Designing a minibinder against a Deinococcus GAD-related protein

The target was a GAD-related domain-containing protein from Deinococcus, possibly a single domain of it.

Target sequence: MTHDEEVLAYFHDHFGDVTDPVAPEAGQLDGYPAFLQLFWQRFGFGARADGFVWLLDPTEHAWITTLFDLDQRLIPFARTSFGDLHFLDPEGEGYSFSPSYKELQPMAVSLHSAVMSVSEPDYINDDPFYERHQELWAAGQRIDRSSCFCLTPALPFGGDEVTSEVYTGDFQAYLTLLSQA

Starting binder, a helical design of 68 residues: MEEFDLIAVRYFLSDLETLRERKREGESEEILEAYKRRYERAYERLKKYEGEDFEELAREMEEVLEEI

Here is the predicted structure of the unmutated complex.
Amino acid sequence: MTHDEEVLAYFHDHFGDVTDPVAPEAGQLDGYPAFLQLFWQRFGFGARADGFVWLLDPTEHAWITTLFDLDQRLIPFARTSFGDLHFLDPEGEGYSFSPSYKELQPMAVSLHSAVMSVSEPDYINDDPFYERHQELWAAGQRIDRSSCFCLTPALPFGGDEVTSEVYTGDFQAYLTLLSQA
Amino acid sequence: MEEFDLIAVRYFLSDLETLRERKREGESEEILEAYKRRYERAYERLKKYEGEDFEELAREMEEVLEEI
């Protein structure tokens, strides 16, 4: 069994399949790292952790790095329900990015670790928005692949992680708002 | 969580060895600490497992974590 196949099996055995997956089209992933092609072919694009983690179609999300003036070689591969992002660089290292604080921070030094980490319970439980996500989800609020939980006021416009109200809004529109701060 | 596989542990250990080299090359404490927390949780899970392979990997992870 190859190293890639071992990580795919680990992911399936410990995290399961994604919710409502969208499969990549033939040729859609040409040019991405071979492991990412296998990963997205195996699991598709969709939700994990009761909608808190979303595995992204990178071909539909290239606009993000342009919007925040980030290195265009960064690959958006995951996001949270509150719009925080995970990227991979060309060497396969993982980063987290906060659109609200405009902070890019390292989170994994390898492609396989980055992909495993975004679904790990310990990593998810350390996210400051995870408890609030769970409350919204328990109350019956939902998002899809094109929407997110948005703060109003948004953080860069005087909002607060605890006291700002939350609404479900368009993901691209929310990130565009955050980018203008 | 006891959902742990030796294969994932080997990837985490390889990452830690990379971080050790970066520390030796002068990487910032803030960046090292951000990575370190992720791998410390993996180490704490690993050391609860019994077996020669798990014990050896846990020892190796501990040695690298103490350095960085």

The site on the target comprised helical residues from His3 to His14 and from His112 to Asp126, strand residues including Glu93 and Pro106 to Ala108, and loop residues Val109, Ser110 and Glu120. All structures and binding effects described here were predicted by computation, not measured.

1. Carrying p.Ala8Leu/p.Tyr35Arg, the binder was predicted to be far stronger than the starting design, the initial baseline. On helix 1, Ala8 had touched only target Tyr10, whereas the larger Leu8 also reached Met116 and Glu120. On helix 2, Tyr35 had lain along target Pro106 to Val109; Arg35 still met both ends of that stretch and added a salt bridge to Glu93 and a hydrogen bond to Tyr95. Either substitution could have driven the gain, and both entered the baseline.

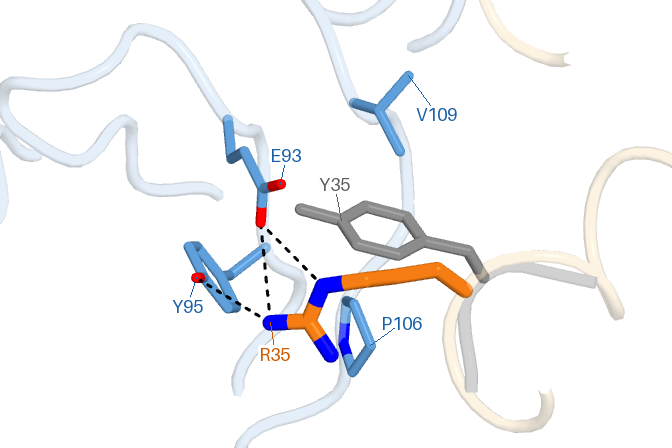
The p.Tyr35Arg substitution, with the old binder overlaid on the new pose, the old side chain gray, the new one orange, and target Glu93, Tyr95, Pro106 and Val109 blue. The close-ups each come from a single predicted structure, whose polar contacts are dashed; the discussion ignores those that don't recur across predictions.

2. The binder bearing p.Tyr39Leu greatly underperformed the baseline in predicted binding and was dropped. Tyr39, on helix 2, had rested against target Val109 and hydrogen-bonded to its backbone. The variant could not be placed reliably, plausibly because leucine lacks both the reach and the hydroxyl of tyrosine.

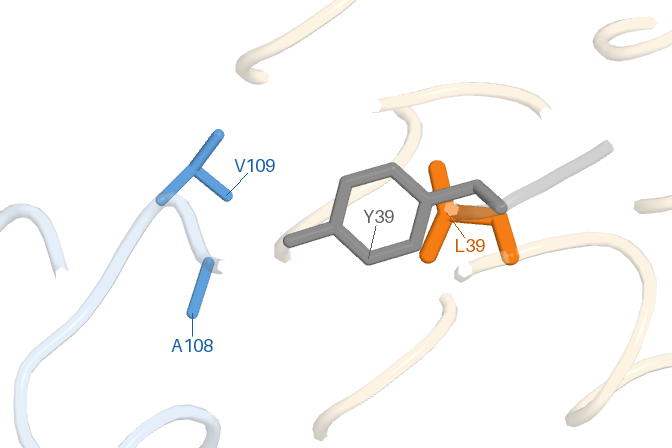
The p.Tyr39Leu substitution beside target Ala108 and Val109.

3. Computed against the baseline, p.Phe4Trp/p.Ile7Tyr/p.Arg45Tyr was strongly negative for binding and was discarded. Binder Phe4 had only grazed target Asp122, while Trp4 spread over Tyr10, His14, Phe15, Glu120 and Pro121. However, binder positions 7 and 11 lost contact with target Glu6, Leu8 left target Tyr10, and Tyr45 gave up the salt bridge to target Asp126, which binder Arg41 took over. The bulkier rings may have displaced helix 1.

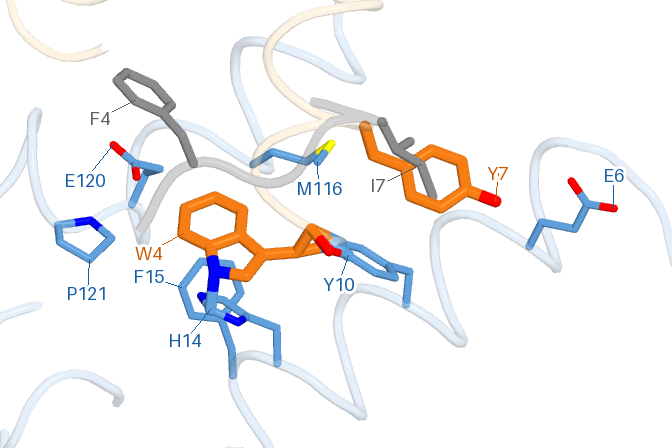
The p.Phe4Trp/p.Ile7Tyr substitutions near target Glu6, Tyr10 and His14, with the old binder overlaid on the new pose.

4. Within the binder, p.Phe4Leu did not appreciably alter predicted affinity, and the baseline stood. The faint contact of Phe4 with target Asp122 gave way to none that persisted, suggesting that this ring near the start of helix 1 had contributed little.

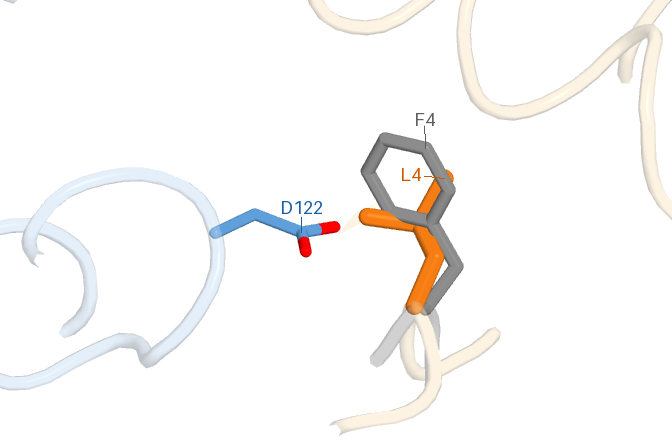
The p.Phe4Leu substitution with target Asp122.

5. Predicted affinity following p.Leu19Asn/p.Arg35Tyr/p.Arg45Asn fell far below that of the baseline, which was retained. Binder Leu19 had covered target Val109, while Arg35 and Arg45 had paired with target Glu93 and Asp126. No dependable pose emerged. Removing a hydrophobic contact and positive charge from an acidic site could both have hurt, but their effects were not separable.

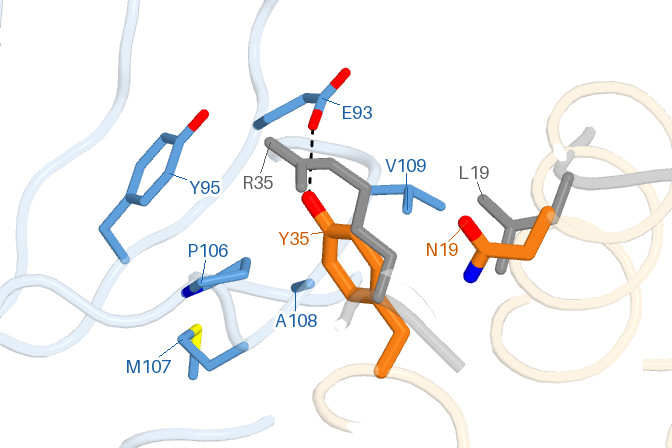
The p.Leu19Asn/p.Arg35Tyr substitutions with target Glu93, Tyr95 and Pro106 to Val109.

6. It seemed from the predictions that the p.Glu3Ile/p.Leu19Tyr variant bound much less strongly than the baseline, and it was set aside. Binder Glu3 had scarcely reached target Glu120, whereas Leu19 had sat against target Val109. Tyrosine may have been too bulky there, although the paired substitution and an uncertain pose left this unproven.

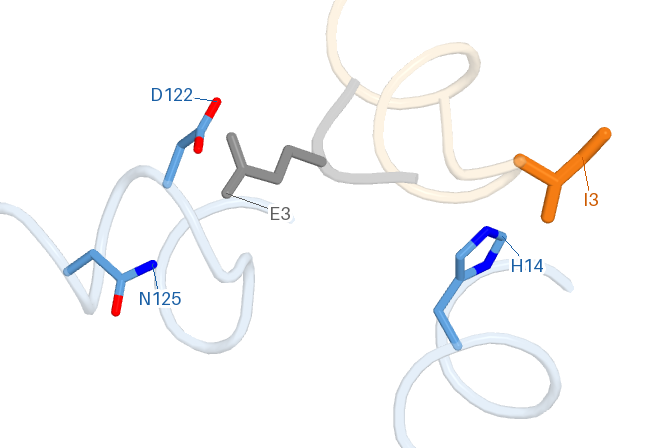
The p.Glu3Ile substitution near target His14, Asp122 and Asn125, with the variant superposed on the earlier pose.

7. Carrying p.Tyr11Glu/p.Arg38Tyr, the binder was expected to be weaker than the baseline and was not kept. Binder Tyr11 had contacted target His3, Glu6, Val7, His112 and Met116. Glu11 gained a hydrogen bond to target Ser110 but lost Glu6 and Val7, as a smaller, acidic side chain might. Binder Tyr38 kept target Met107 and added Ala108, while losing the arginine's hydrogen bond to Ser117. Either position could have been responsible.

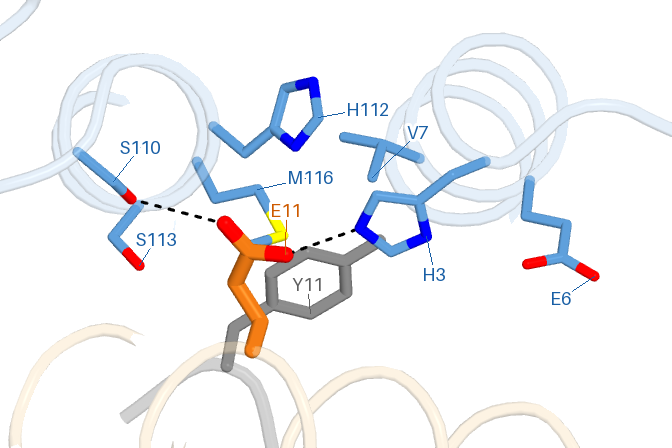
The p.Tyr11Glu substitution among target His3, Glu6, Val7, Ser110, His112 and Met116.

8. The binder bearing p.Phe4Leu/p.Phe12Tyr/p.Arg38Phe outperformed the baseline in predicted binding and replaced it. Binder Phe12 had only brushed target Ser113 and Ser117; Tyr12 packed against the first and hydrogen-bonded to the second. Binder Phe38 relinquished the arginine's bond to target Ser117 but extended its packing from Met107 to Ala108 and Tyr123. Since p.Phe4Leu alone had been neutral, the gain probably came from the new hydroxyl, the broader hydrophobic contact, or both.

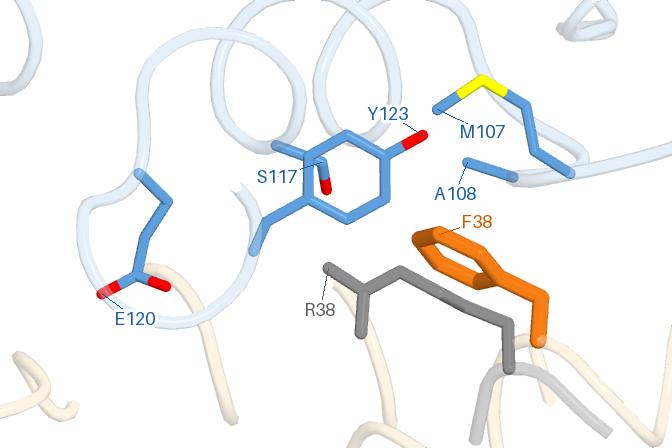
The p.Arg38Phe substitution with target Met107, Ala108, Ser117 and Tyr123.

9. Computed against this baseline, p.Leu8Glu/p.Leu19Phe was strongly negative for binding and was rejected. Binder Leu8 had packed against target Tyr10, Met116 and Glu120. Glu8 hydrogen-bonded to that tyrosine but brought negative charge close to Glu120. Binder Phe19 made only marginal contact with target Val109, and polar contacts to target Ser117, Asp122 and Asp126 disappeared. Charge repulsion and a poorly fitting ring were both plausible causes.

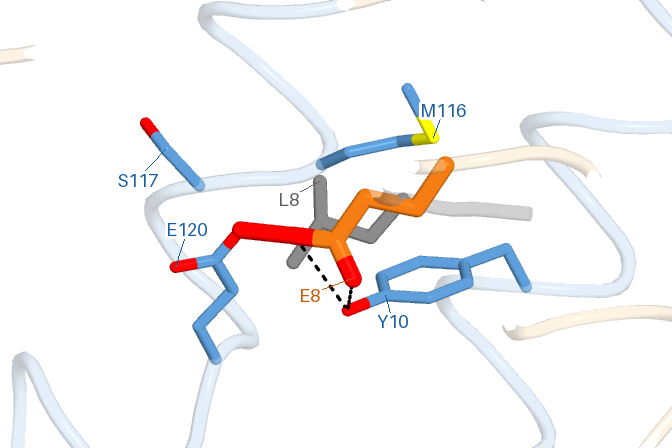
The p.Leu8Glu substitution with target Tyr10, Met116 and Glu120.

10. Within the binder, p.Arg35Lys increased predicted affinity and was carried forward. Lys35 preserved the salt bridge to target Glu93 and the packing against Pro106 and Val109, but shed the arginine's hydrogen bonds to Tyr95 and the backbone of Gly94, Met107 and Ala108. Binder Tyr39 regained packing against target Val109. The slimmer lysine may have let its neighbors settle, although the contacts did not fully explain the gain.

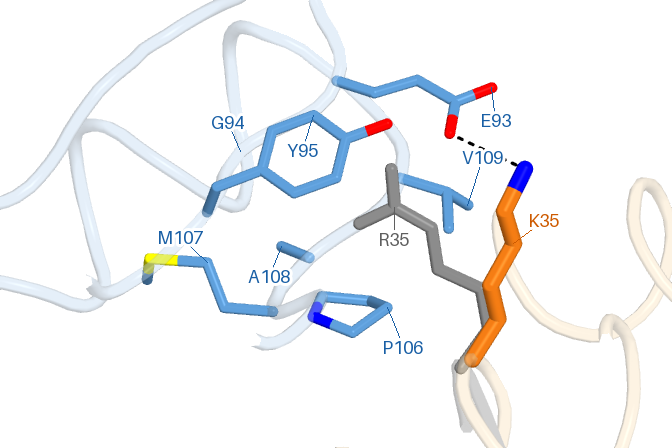
The p.Arg35Lys substitution with target Glu93 to Tyr95 and Pro106 to Val109.

11. Predicted affinity following p.Leu4Phe was roughly maintained, leaving the baseline unchanged. Binder Leu4 had by then settled against target Tyr10, Asp13 and His14, whereas Phe4 merely skimmed Glu120 and Asp122. The leucine's contacts therefore appeared dispensable.

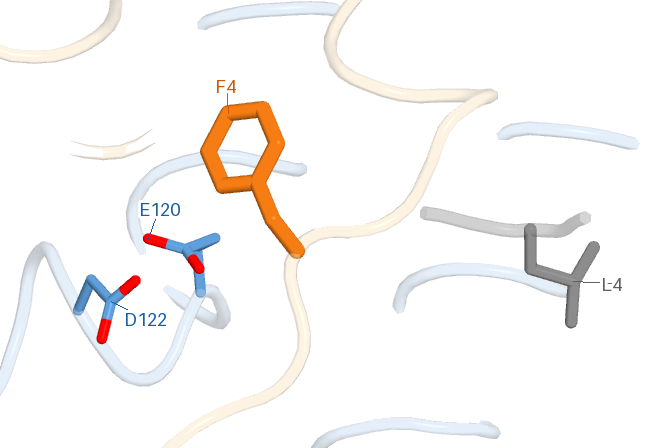
The p.Leu4Phe substitution near target Glu120 and Asp122, with the old binder overlaid on the new pose.

12. In the predictions, the p.Leu19Phe/p.Lys35Val/p.Phe38Trp variant seemed to bind far less strongly than the baseline and was dropped. It had no reliable pose from which to read contacts. Valine could not reproduce the lysine's salt bridge to target Glu93, and larger side chains may have fitted poorly where binder Leu19 had met target Val109 and binder Phe38 had met target Met107, Ala108 and Tyr123.

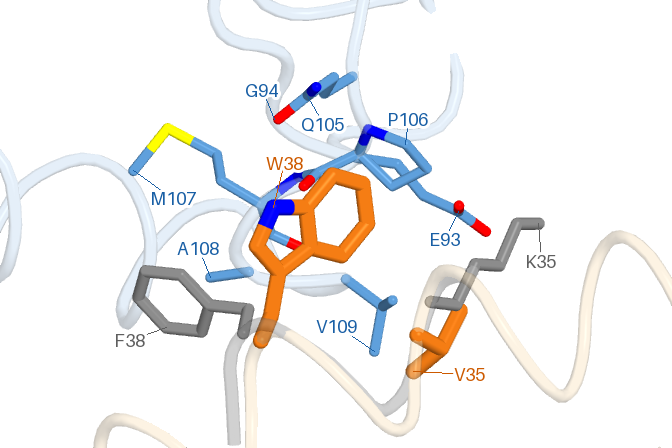
The p.Lys35Val/p.Phe38Trp substitutions near target Glu93 and Gln105 to Val109, with the variant superposed on the earlier pose.

13. Carrying p.Met1Ser/p.Tyr11Glu/p.Lys35Arg, the binder was predicted to be about as strong as the baseline, which stayed. Unlike Met1, binder Ser1 engaged the target, hydrogen-bonding through its backbone to Asp13. Binder Glu11 lost the tyrosine's contacts with target Glu6 and Val7, while Arg35 restored the hydrogen bonds shed in variant 10. Gains and losses may have cancelled.

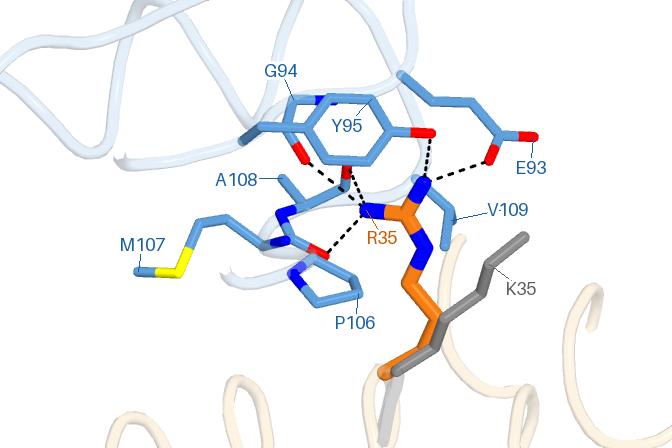
The p.Lys35Arg substitution with target Glu93 to Tyr95 and Pro106 to Val109.

14. The binder bearing p.Leu4Met/p.Asp5Glu/p.Lys35Tyr performed like the baseline in predicted binding and was not adopted. Binder Met4 traded target His14 for Ala9. Binder Glu5 kept the aspartate's hydrogen bond to target His14 and added one to Tyr10, but approached the like-charged Glu120. Binder Tyr35 replaced the salt bridge to target Glu93 with a hydrogen bond, and binder Arg10 paired with target Glu6. Positive charge at position 35 thus seemed nonessential in this combination.

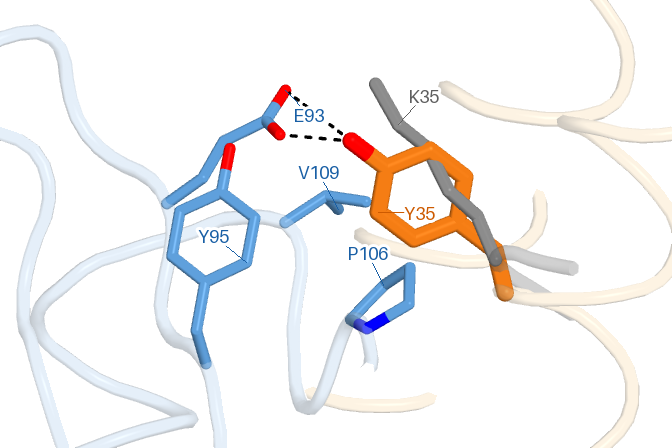
The p.Lys35Tyr substitution with target Glu93, Tyr95, Pro106 and Val109.

15. Computed against the baseline, p.Tyr11Glu/p.Lys35Arg/p.Asp53Glu was negative for binding and was not kept. Binder Glu11 again lost target Glu6 and Val7, Arg35 recovered its hydrogen bonds, and binder Tyr12 lost its bond to target Ser117. Position 53, on helix 3, made no lasting contact with either side chain. The absence of binder Ser1 might account for the difference from variant 13, but the contacts did not settle this.

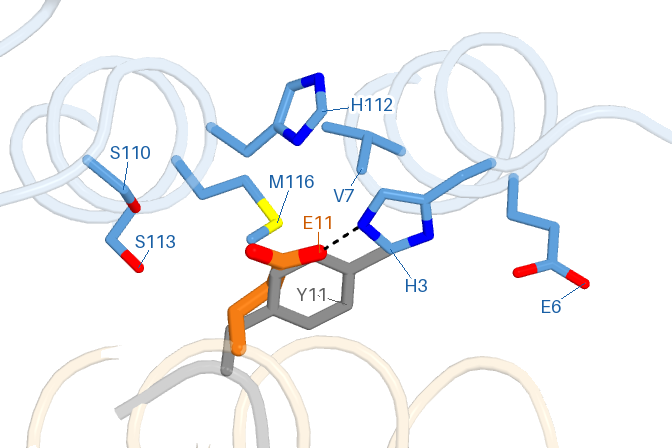
The p.Tyr11Glu substitution with target His3, Glu6, Val7, His112 and Met116.

The best design overall was variant 10, predicted to bind far better than the start and differing from it by p.Phe4Leu/p.Ala8Leu/p.Phe12Tyr/p.Tyr35Lys/p.Arg38Phe.

Final sequence: MEELDLILVRYYLSDLETLRERKREGESEEILEAKKRFYERAYERLKKYEGEDFEELAREMEEVLEEI

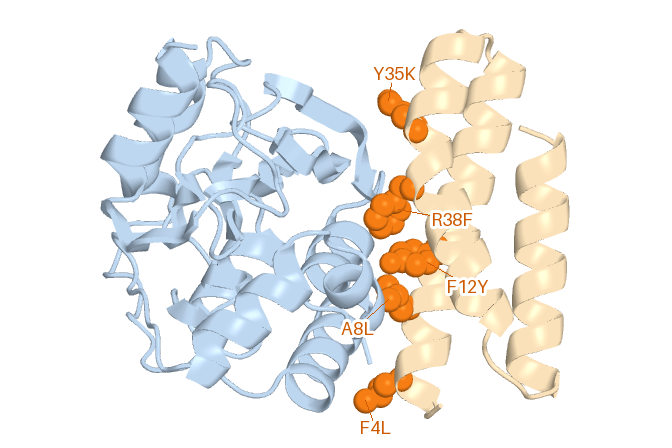
The final complex, with the target pale blue, the binder pale orange and side chains that differ from the start as orange spheres.

On binder helix 1, the predictions favored leucine at position 8, against target Tyr10 and Met116, and at position 19, against target Val109. Between them, tyrosines at 11 and 12 combined packing with hydrogen bonds, and binder Asp15, never varied, bonded to target Ser110 and Ser113. Position 4 accepted leucine or phenylalanine about equally.

On helix 2, they favored a side chain at 35 that reached target Glu93 while packing against Pro106 and Val109, with lysine ahead of arginine. They also favored binder Phe38 on target Met107, Ala108 and Tyr123, binder Tyr39 bonded to the target's Val109 backbone, and binder Arg45 paired with target Asp126. Of these preferences, only those at 35 and 39 were tested singly.

The predictions argued most directly against leucine at binder position 39. On the weaker evidence of combined substitutions, they also disfavored aromatic or polar replacements at 19, glutamate at 8 and usually at 11, larger rings at 4 and 7 together, and loss of the positive charge at 45.